The target is a YCII-related domain-containing protein.

Target sequence: MKYFAALAPMKDAQKSKEYRQQHLDFLKEQREAGHVFMYGRFADGAGGLVIYRGESLEAVEALVRQDPYVTSGARHYEVHEWDMQTDYTIQA

Starting minibinder sequence: PSEALISAYRGLEKIAGKIPSEFDEDIRRIRGFAEEYERTGSVDFYAMLEVLEKIAVKARAGAADDDIYFAMVEINAMIKETRELIEASR

Co-folded model of the target and the binder:
């Protein structure tokens, strides 16, 4: 199981406000399916970050392209495989 | 002169009633800069930037609220535009 950082920089603030509920609903579906590990928007308004779980970059990019924030044009996106480290979860 | 910058400041005025009253003075100051620019074609961009940056700090503290959050996004765009105008005016 691999982890991927999907960075979603702000592109259109009005669309980000308009499609926020649809985006949150999408993330809920992905969390229930086990595809989203963590998520949130940056406090400074720069955009958001979603940490995906998946088998490959290609599979995760396909999920990201379905995000209403991406399909509506509210956000840019870029996805990177992330060698995730933490003292609380991975260090067990 | 940048019509986009003036339009952005007018846009901030439109949302002023939807955010906490603690921003009212700051919004009034920005309106004053926009009115000066419309009247004279000129404005102190450094003074404008100072006010915008103060608003951004205040908005970030309340950014858990969606209306304040998106106001902050608009303010950050204005800051970027103002800095670009300062650079272009050299």
């Amino acid at each position: 199981m691999k982890y991927f950082a999907a960075l979603a920089p702000m592109k259109d603030a009005q669309k980000s406000k308009e499609y926020r509920q649809q985006h949150l609903d999408f993330l809920k579906e992905q969390r229930e399916a086990g595809h989203v590990f963590m998520y949130g928007r940056f406090a400074d308004g720069a955009g958001g970050l979603v940490i995906y779980r998946g088998e490959s970059l290609e599979a995760v990019e396909a999920l990201v392209r379905q995000d209403p924030y991406v399909t509506s044009g509210a956000r840019h996106y870029e996805v990177h495989e992330w060698d995730m480290q933490t003292d609380y979860t991975i260090q067990a | 002169p940048s019509e986009a910058l003036i339009s952005a400041y007018r846009g901030l005025e439109k949302i002023a009633g939807k955010i906490p009253s603690e921003f009212d003075e700051d919004i009034r100051r920005i309106r004053g800069f926009a009115e000066e620019y419309e009247r004279t074609g000129s404005v102190d961009f450094y003074a404008m930037l100072e006010v915008l940056e103060k608003i951004a700090v205040k908005a970030r503290a309340g950014a858990a609220d969606d209306d304040i959050y998106f106001a902050m996004v608009e303010i950050n765009a204005m800051i970027k535009e103002t800095r670009e105008l300062i650079e272009a005016s050299r």

All structures and outcomes here are computed predictions, and no binding was measured.

## Variant 1: Y69M

What does Y69M do to the starting design, whose Y69, in helix 4, lies against target R41 and G45 and hydrogen-bonds to the backbone of target F42?

The variant is expected to be a much weaker binder, and it cannot be placed reliably on the target. Flexible methionine probably fails to replace the broad, rigid ring.

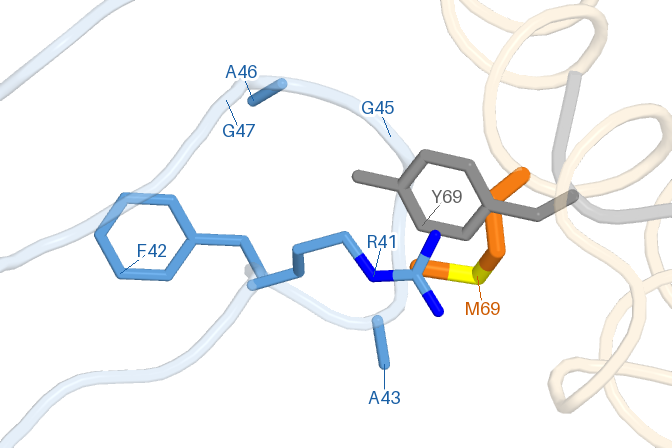
Y69M near target R41, F42 and G45, with the old side chain gray, the new one orange and target residues blue. Here and below, any dashes link polar atoms that lie close in one sampled model; a bond that most other predictions lack is treated as absent in the text.

## Variant 2: D66M/F70Q

Binder D66 forms salt bridges with target R20 and R41, and binder F70 covers target S16, K17 and R20, so what follows from D66M/F70Q?

A much weaker binder is predicted, with no dependable docking arrangement. Losing the salt bridges is a plausible cause, though the two edits cannot be judged separately.

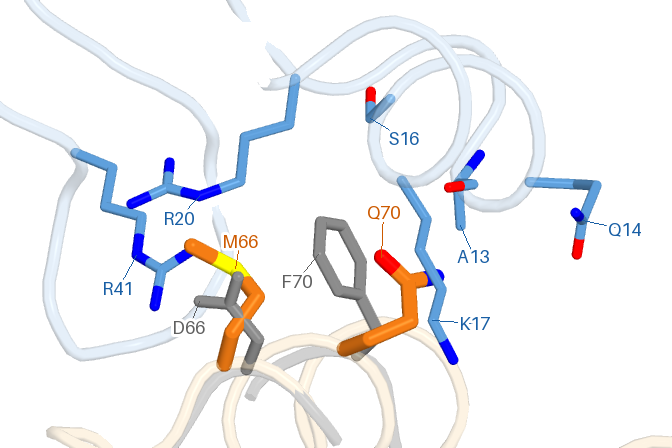
D66M/F70Q laid onto the earlier design's pose, near target S16, K17, R20 and R41.

## Variant 3: F70D

What if F70D alone replaces the ring touching target S16, K17 and R20?

This is expected to be a stronger binder and becomes the running best. D70 touches target K17 and forms a salt bridge with R20, suggesting that an acid suits this basic patch. Binder A63 and A64 gain contacts with target A43 and R41, respectively, while binder D67 loses its salt bridge to target K17 and binder Y69 its hydrogen bond.

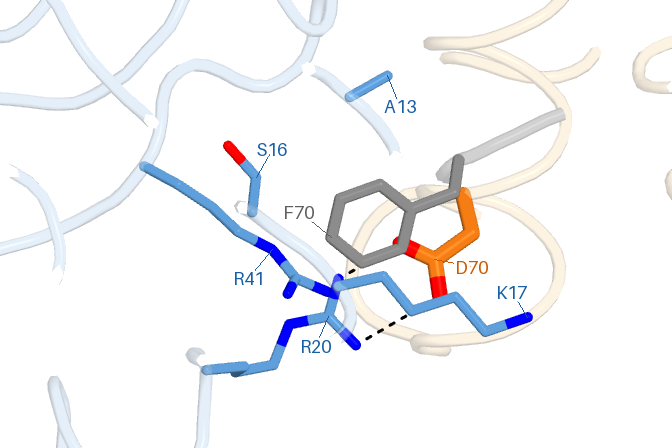
F70D beside target S16, K17 and R20.

## Variant 4: M72L

How does M72L fare, where the binder's methionine rests against target A43 and D44?

Predicted binding is stronger, and the edit is carried forward. L72 touches only target D44, so added contact does not explain the gain. Leucine's lower flexibility may help.

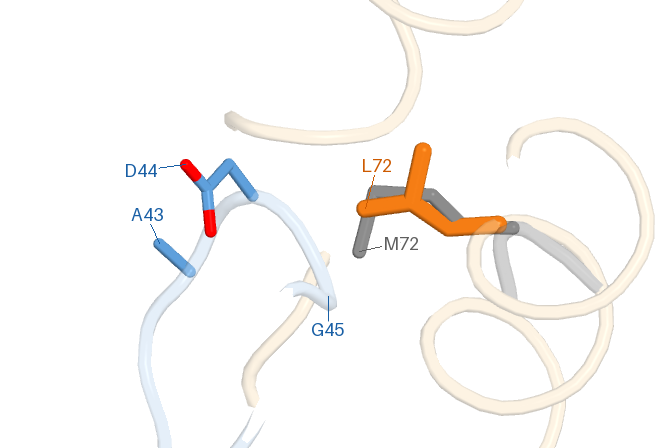
M72L beside target A43, D44 and G45.

## Variant 5: V73F

Binder V73 sits against target M10 and A13, so what happens with V73F?

The result is expected to be a much weaker binder, and valine stays. No reliable complex emerges, perhaps because the ring is too large for the space valine fills.

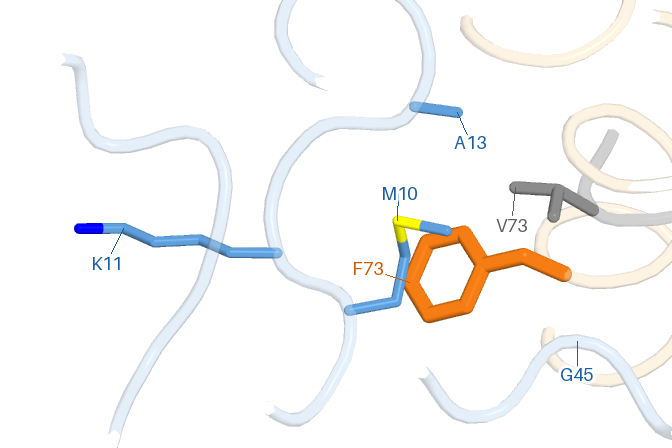
V73F near target M10, A13 and G45.

## Variant 6: E74F

What comes of E74F, at a helix 4 glutamate with no lasting target contact?

A stronger binder is expected, making this the running best. F74 reaches target A13 and Q14, probably extending the buried surface. Binder I15 also meets target K17, while binder A64 loses its backbone hydrogen bond to target R41.

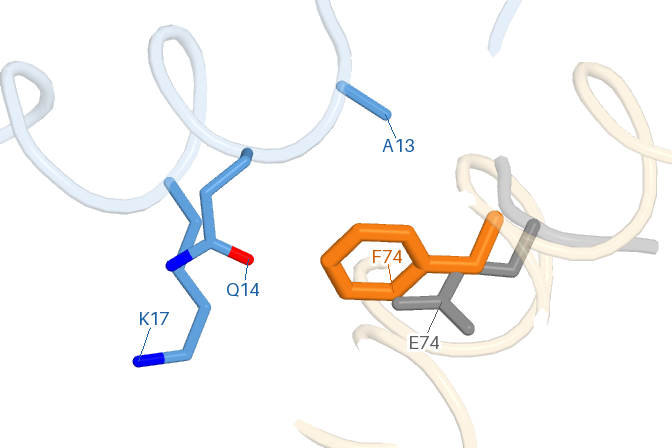
E74F beside target A13, Q14 and K17.

## Variant 7: M48L/D70F

What does M48L/D70F do, given that binder M48 is off the interface and D70 engages target K17 and R20?

The pair is expected to make a weaker binder and is dropped. L48 stays out of contact, and F70 again covers target S16, K17 and R20. The lost charge probably matters, even though binder D66 regains a salt bridge to R20.

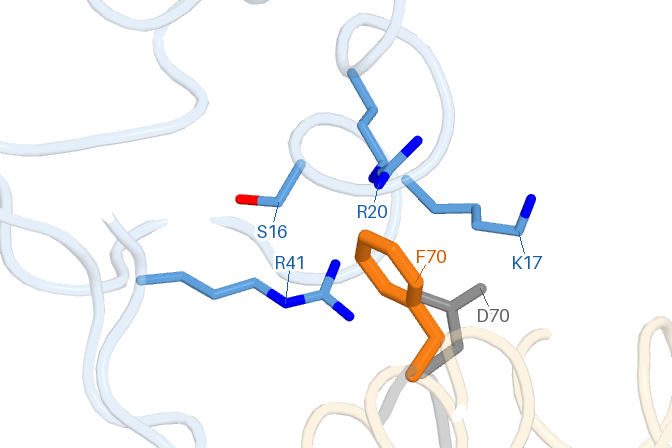
D70F beside target S16, K17 and R20.

## Variant 8: D70L

And what if D70L puts leucine in place of the acid facing target K17 and R20?

The prediction is a much weaker binder. L70 touches target A13 and K17 but cannot pair with R20. Binder I15 and A63 lose their contacts, and renewed polar contacts from binder D66, D67 and Y69 apparently do not compensate.

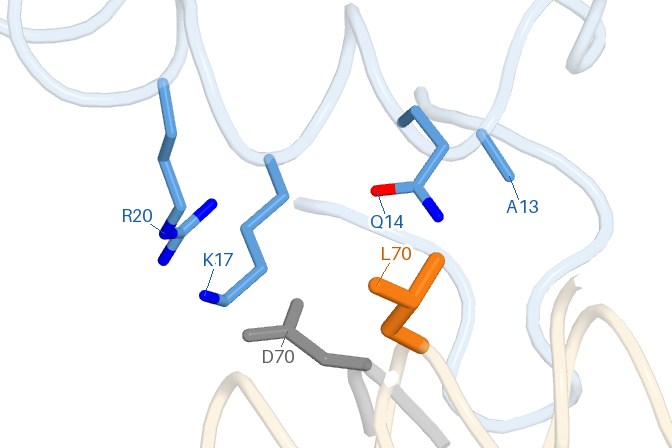
D70L near target A13, K17 and R20.

## Variant 9: Y69D/V73F

How does Y69D/V73F turn out, changing both the tyrosine on target R41 and G45 and the valine on target M10 and A13?

Binding is expected to be much weaker than for the running best, and the binder's placement is uncertain. V73F was similarly damaging alone, so this says little about aspartate at position 69.

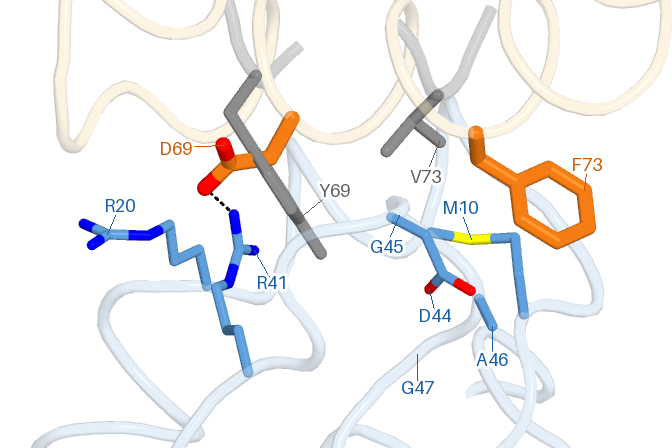
Y69D/V73F near target M10, R41 and G45.

## Variant 10: A16S

Does A16S matter, at an alanine in binder helix 1 that does not consistently meet the target?

Predicted binding is about the same, and the edit is not kept. Serine also stays off the interface, which probably explains the tolerance.

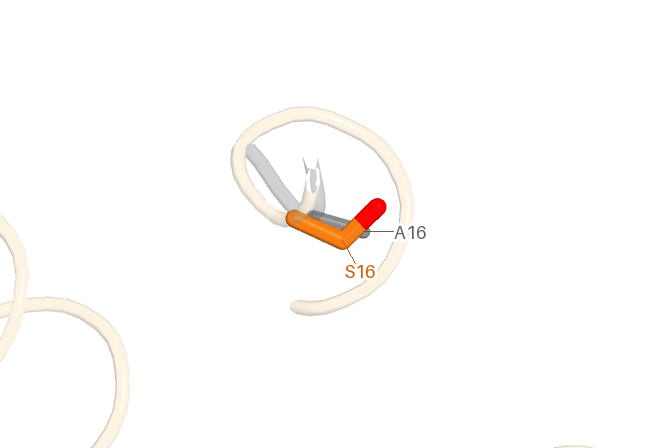
A16S, with no target residue close enough to draw.

## Variant 11: N76I

Binder N76 hydrogen-bonds to the backbone of target D44, so what does N76I bring?

This variant is expected to be a much weaker binder. I76 rests on target G45, and its side chain cannot form the bond. That loss may contribute, as may a poor fit of branched, nonpolar bulk against the loop backbone.

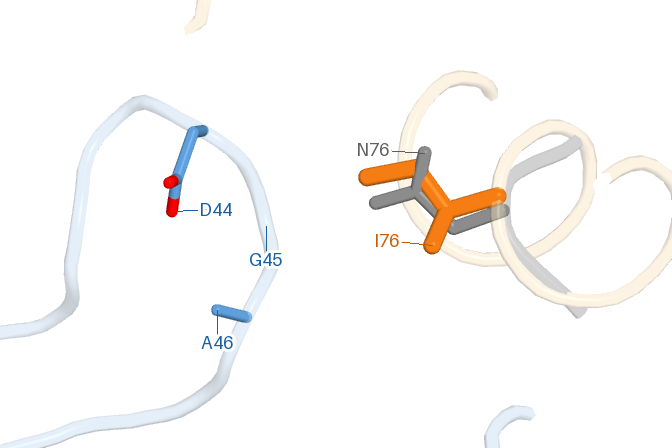
N76I beside target D44, G45 and A46.

## Variant 12: E3K

What about E3K, which reverses a charge in binder helix 1, outside the interface?

An equally strong binder is expected, more or less, and the running best stands. K3 finds no regular partner on the target either.

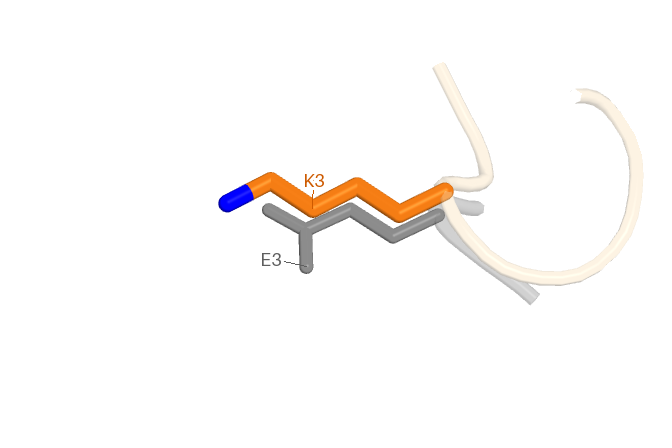
E3K, with no target residue near enough to show.

## Variant 13: A63F/F74Y

What happens with A63F/F74Y, where the binder's loop residue A63 touches target A43 and its F74 touches target A13 and Q14?

Expected binding hardly changes, and neither edit is kept. F63 spreads over target R41, F42 and A43 and makes a backbone hydrogen bond to R41, while Y74 retains the old ring's partners. The extra contacts bring no evident benefit in this pair.

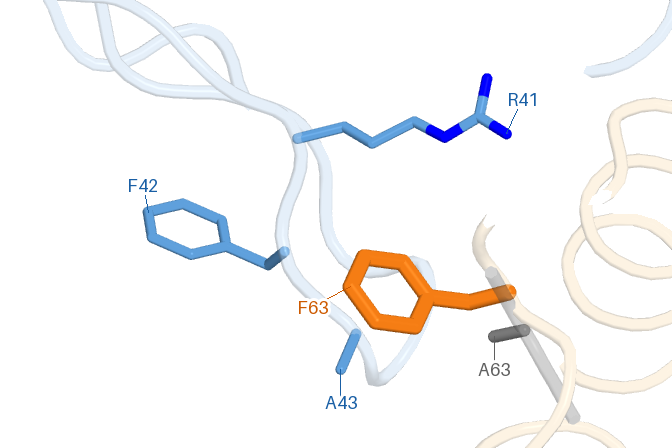
A63F beside target R41, F42 and A43.

## Variant 14: Y69F/F74V

How does Y69F/F74V fare, altering the binder ring on target R41 and G45 and the one on target A13 and Q14?

It is expected to be a much weaker binder. F69 keeps the tyrosine's contacts, whereas V74 only grazes target A13. Lost coverage at position 74 seems the likelier cause, but the missing hydroxyl at 69 cannot be ruled out.

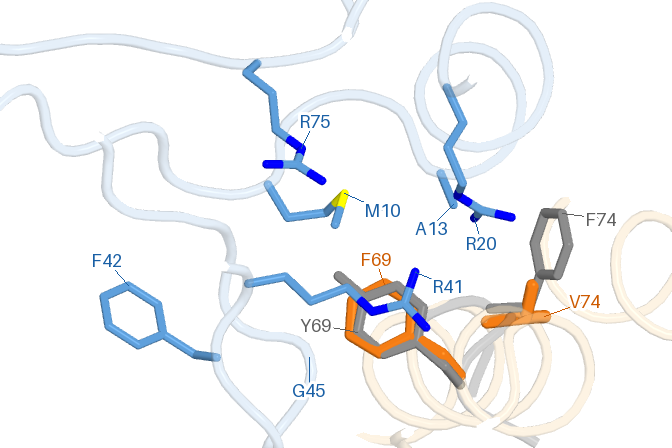
Y69F/F74V near target A13, R41 and G45.

## Variant 15: D70N

What follows when D70N turns the acid contacting target K17 and R20 into an amide?

Much weaker binding is predicted. N70 just brushes K17 and has no salt bridge to R20. Because asparagine is nearly the same size as aspartate, this points to charge as the useful feature.

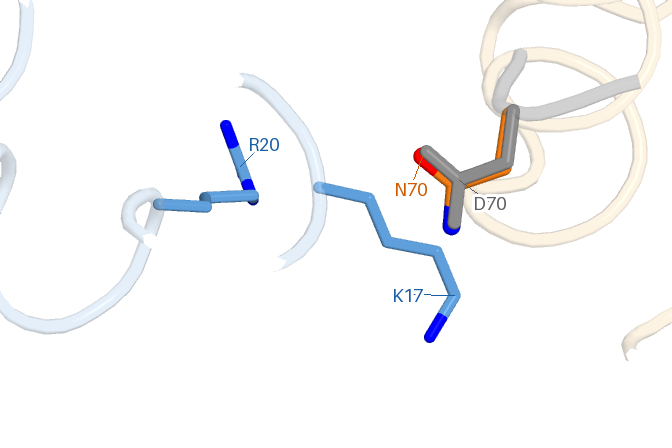
D70N beside target K17 and R20.

## Variant 16: I55A/L72A

What does I55A/L72A do, trimming binder I55, which is off the interface, and L72, which touches target D44?

The variant is expected to bind about as well, and is not adopted. A55 remains uninvolved, and A72 skims target A43, D44 and G45. Binder N76 loses its hydrogen bond and Y69 its contact with target G45. New contacts from binder S7 to target Q14 and binder R60 to target A43 may offset this.

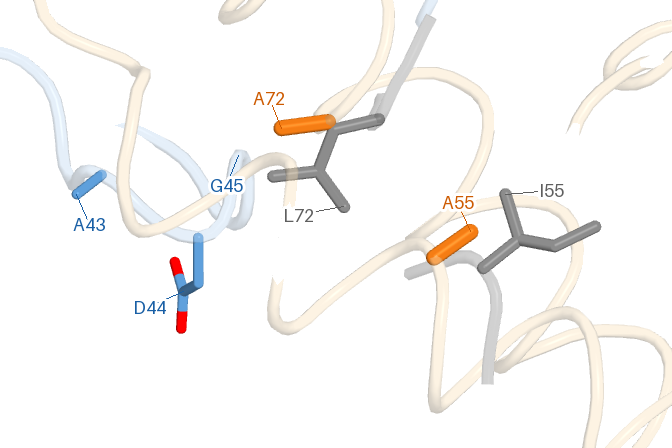
I55A/L72A, with target A43, D44 and G45.

## Variant 17: A63S/F74M

With binder A63 on target A43 and binder F74 on target A13 and Q14, what comes of A63S/F74M?

Predicted strength is roughly level, so the running best is unchanged. S63 hydrogen-bonds to the backbone of target A43 and, through its own backbone, to target R41. M74 still reaches target A13 and Q14, suggesting that a long nonpolar chain can stand in for a ring.

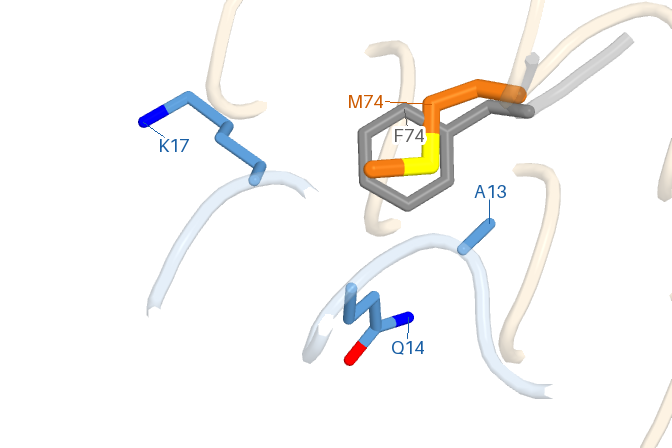
F74M beside target A13, Q14 and K17.

## Variant 18: K14E/I19L

What is the effect of K14E/I19L, at binder positions in helix 1 and a loop that both lack regular target contact?

Together they are expected to give a stronger binder, and both are kept. E14 hydrogen-bonds to target Q14, while L19 stays out of contact. Binder D66 regains its salt bridge with target R20, binder F74 reaches target K17, and binder K18 no longer sits near that like charge. Better charge matching may be responsible, though neither edit is tested alone.

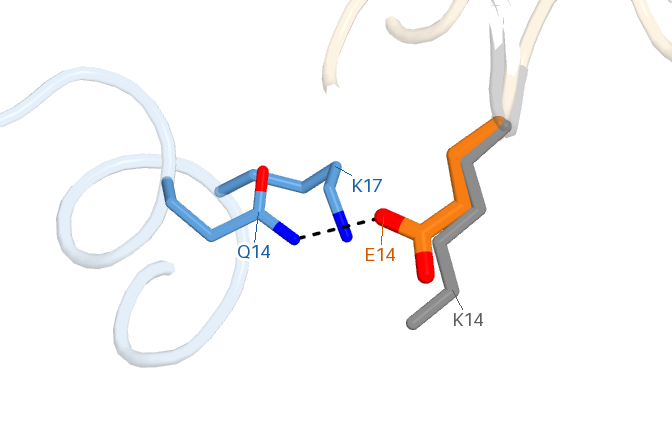
K14E beside target Q14 and K17.

## Variant 19: F74A

Binder F74 now lies across target A13, Q14 and K17, so what does F74A do?

A much weaker binder is expected, and phenylalanine stays. A74 makes no lasting contact, which supports the idea that this position needs reach and nonpolar surface.

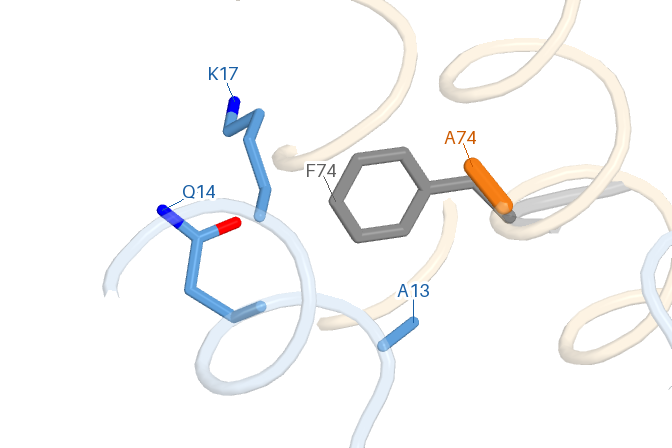
F74A near target A13, Q14 and K17.

## The overall best

Which design comes out on top?

Variant 18, carrying K14E/I19L/F70D/M72L/E74F, is expected to be a much stronger binder than the start.

Its sequence: PSEALISAYRGLEEIAGKLPSEFDEDIRRIRGFAEEYERTGSVDFYAMLEVLEKIAVKARAGAADDDIYDALVFINAMIKETRELIEASR

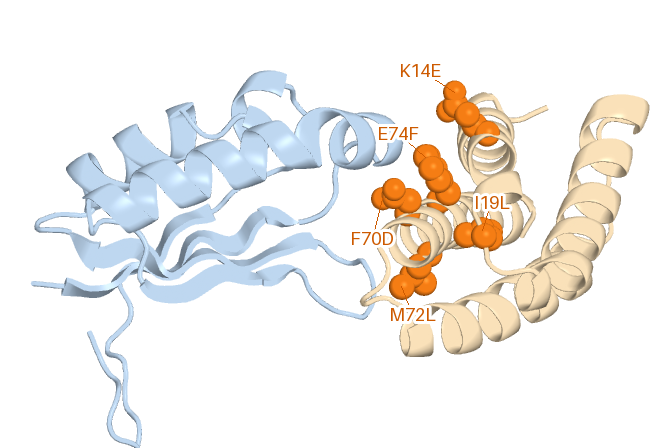
The whole final complex, with the target pale blue, the binder pale orange and side chains that differ from the start as orange spheres.

What does this target want from a binder?

The predictions favor an interface carried by binder helix 4, with acids facing the target's basic patch: D70 against K17 and R20, and D66 against R20 and R41. The case for D70 is firmer, since D66 is edited only in a pair. They also favor tyrosine at 69 against target R41 and G45, compact valine at 73 against target M10 and A13, and a large, mostly nonpolar residue at 74 across target A13 and Q14. Phenylalanine serves there, with tyrosine and methionine tolerated in paired edits.

Beside target D44, the predictions prefer asparagine to isoleucine at binder position 76 and leucine to methionine at 72. A glutamate at binder position 14 may add support near target Q14. They argue against neutral residues at 70, methionine at 69, a bulky ring at 73 and short side chains at 74.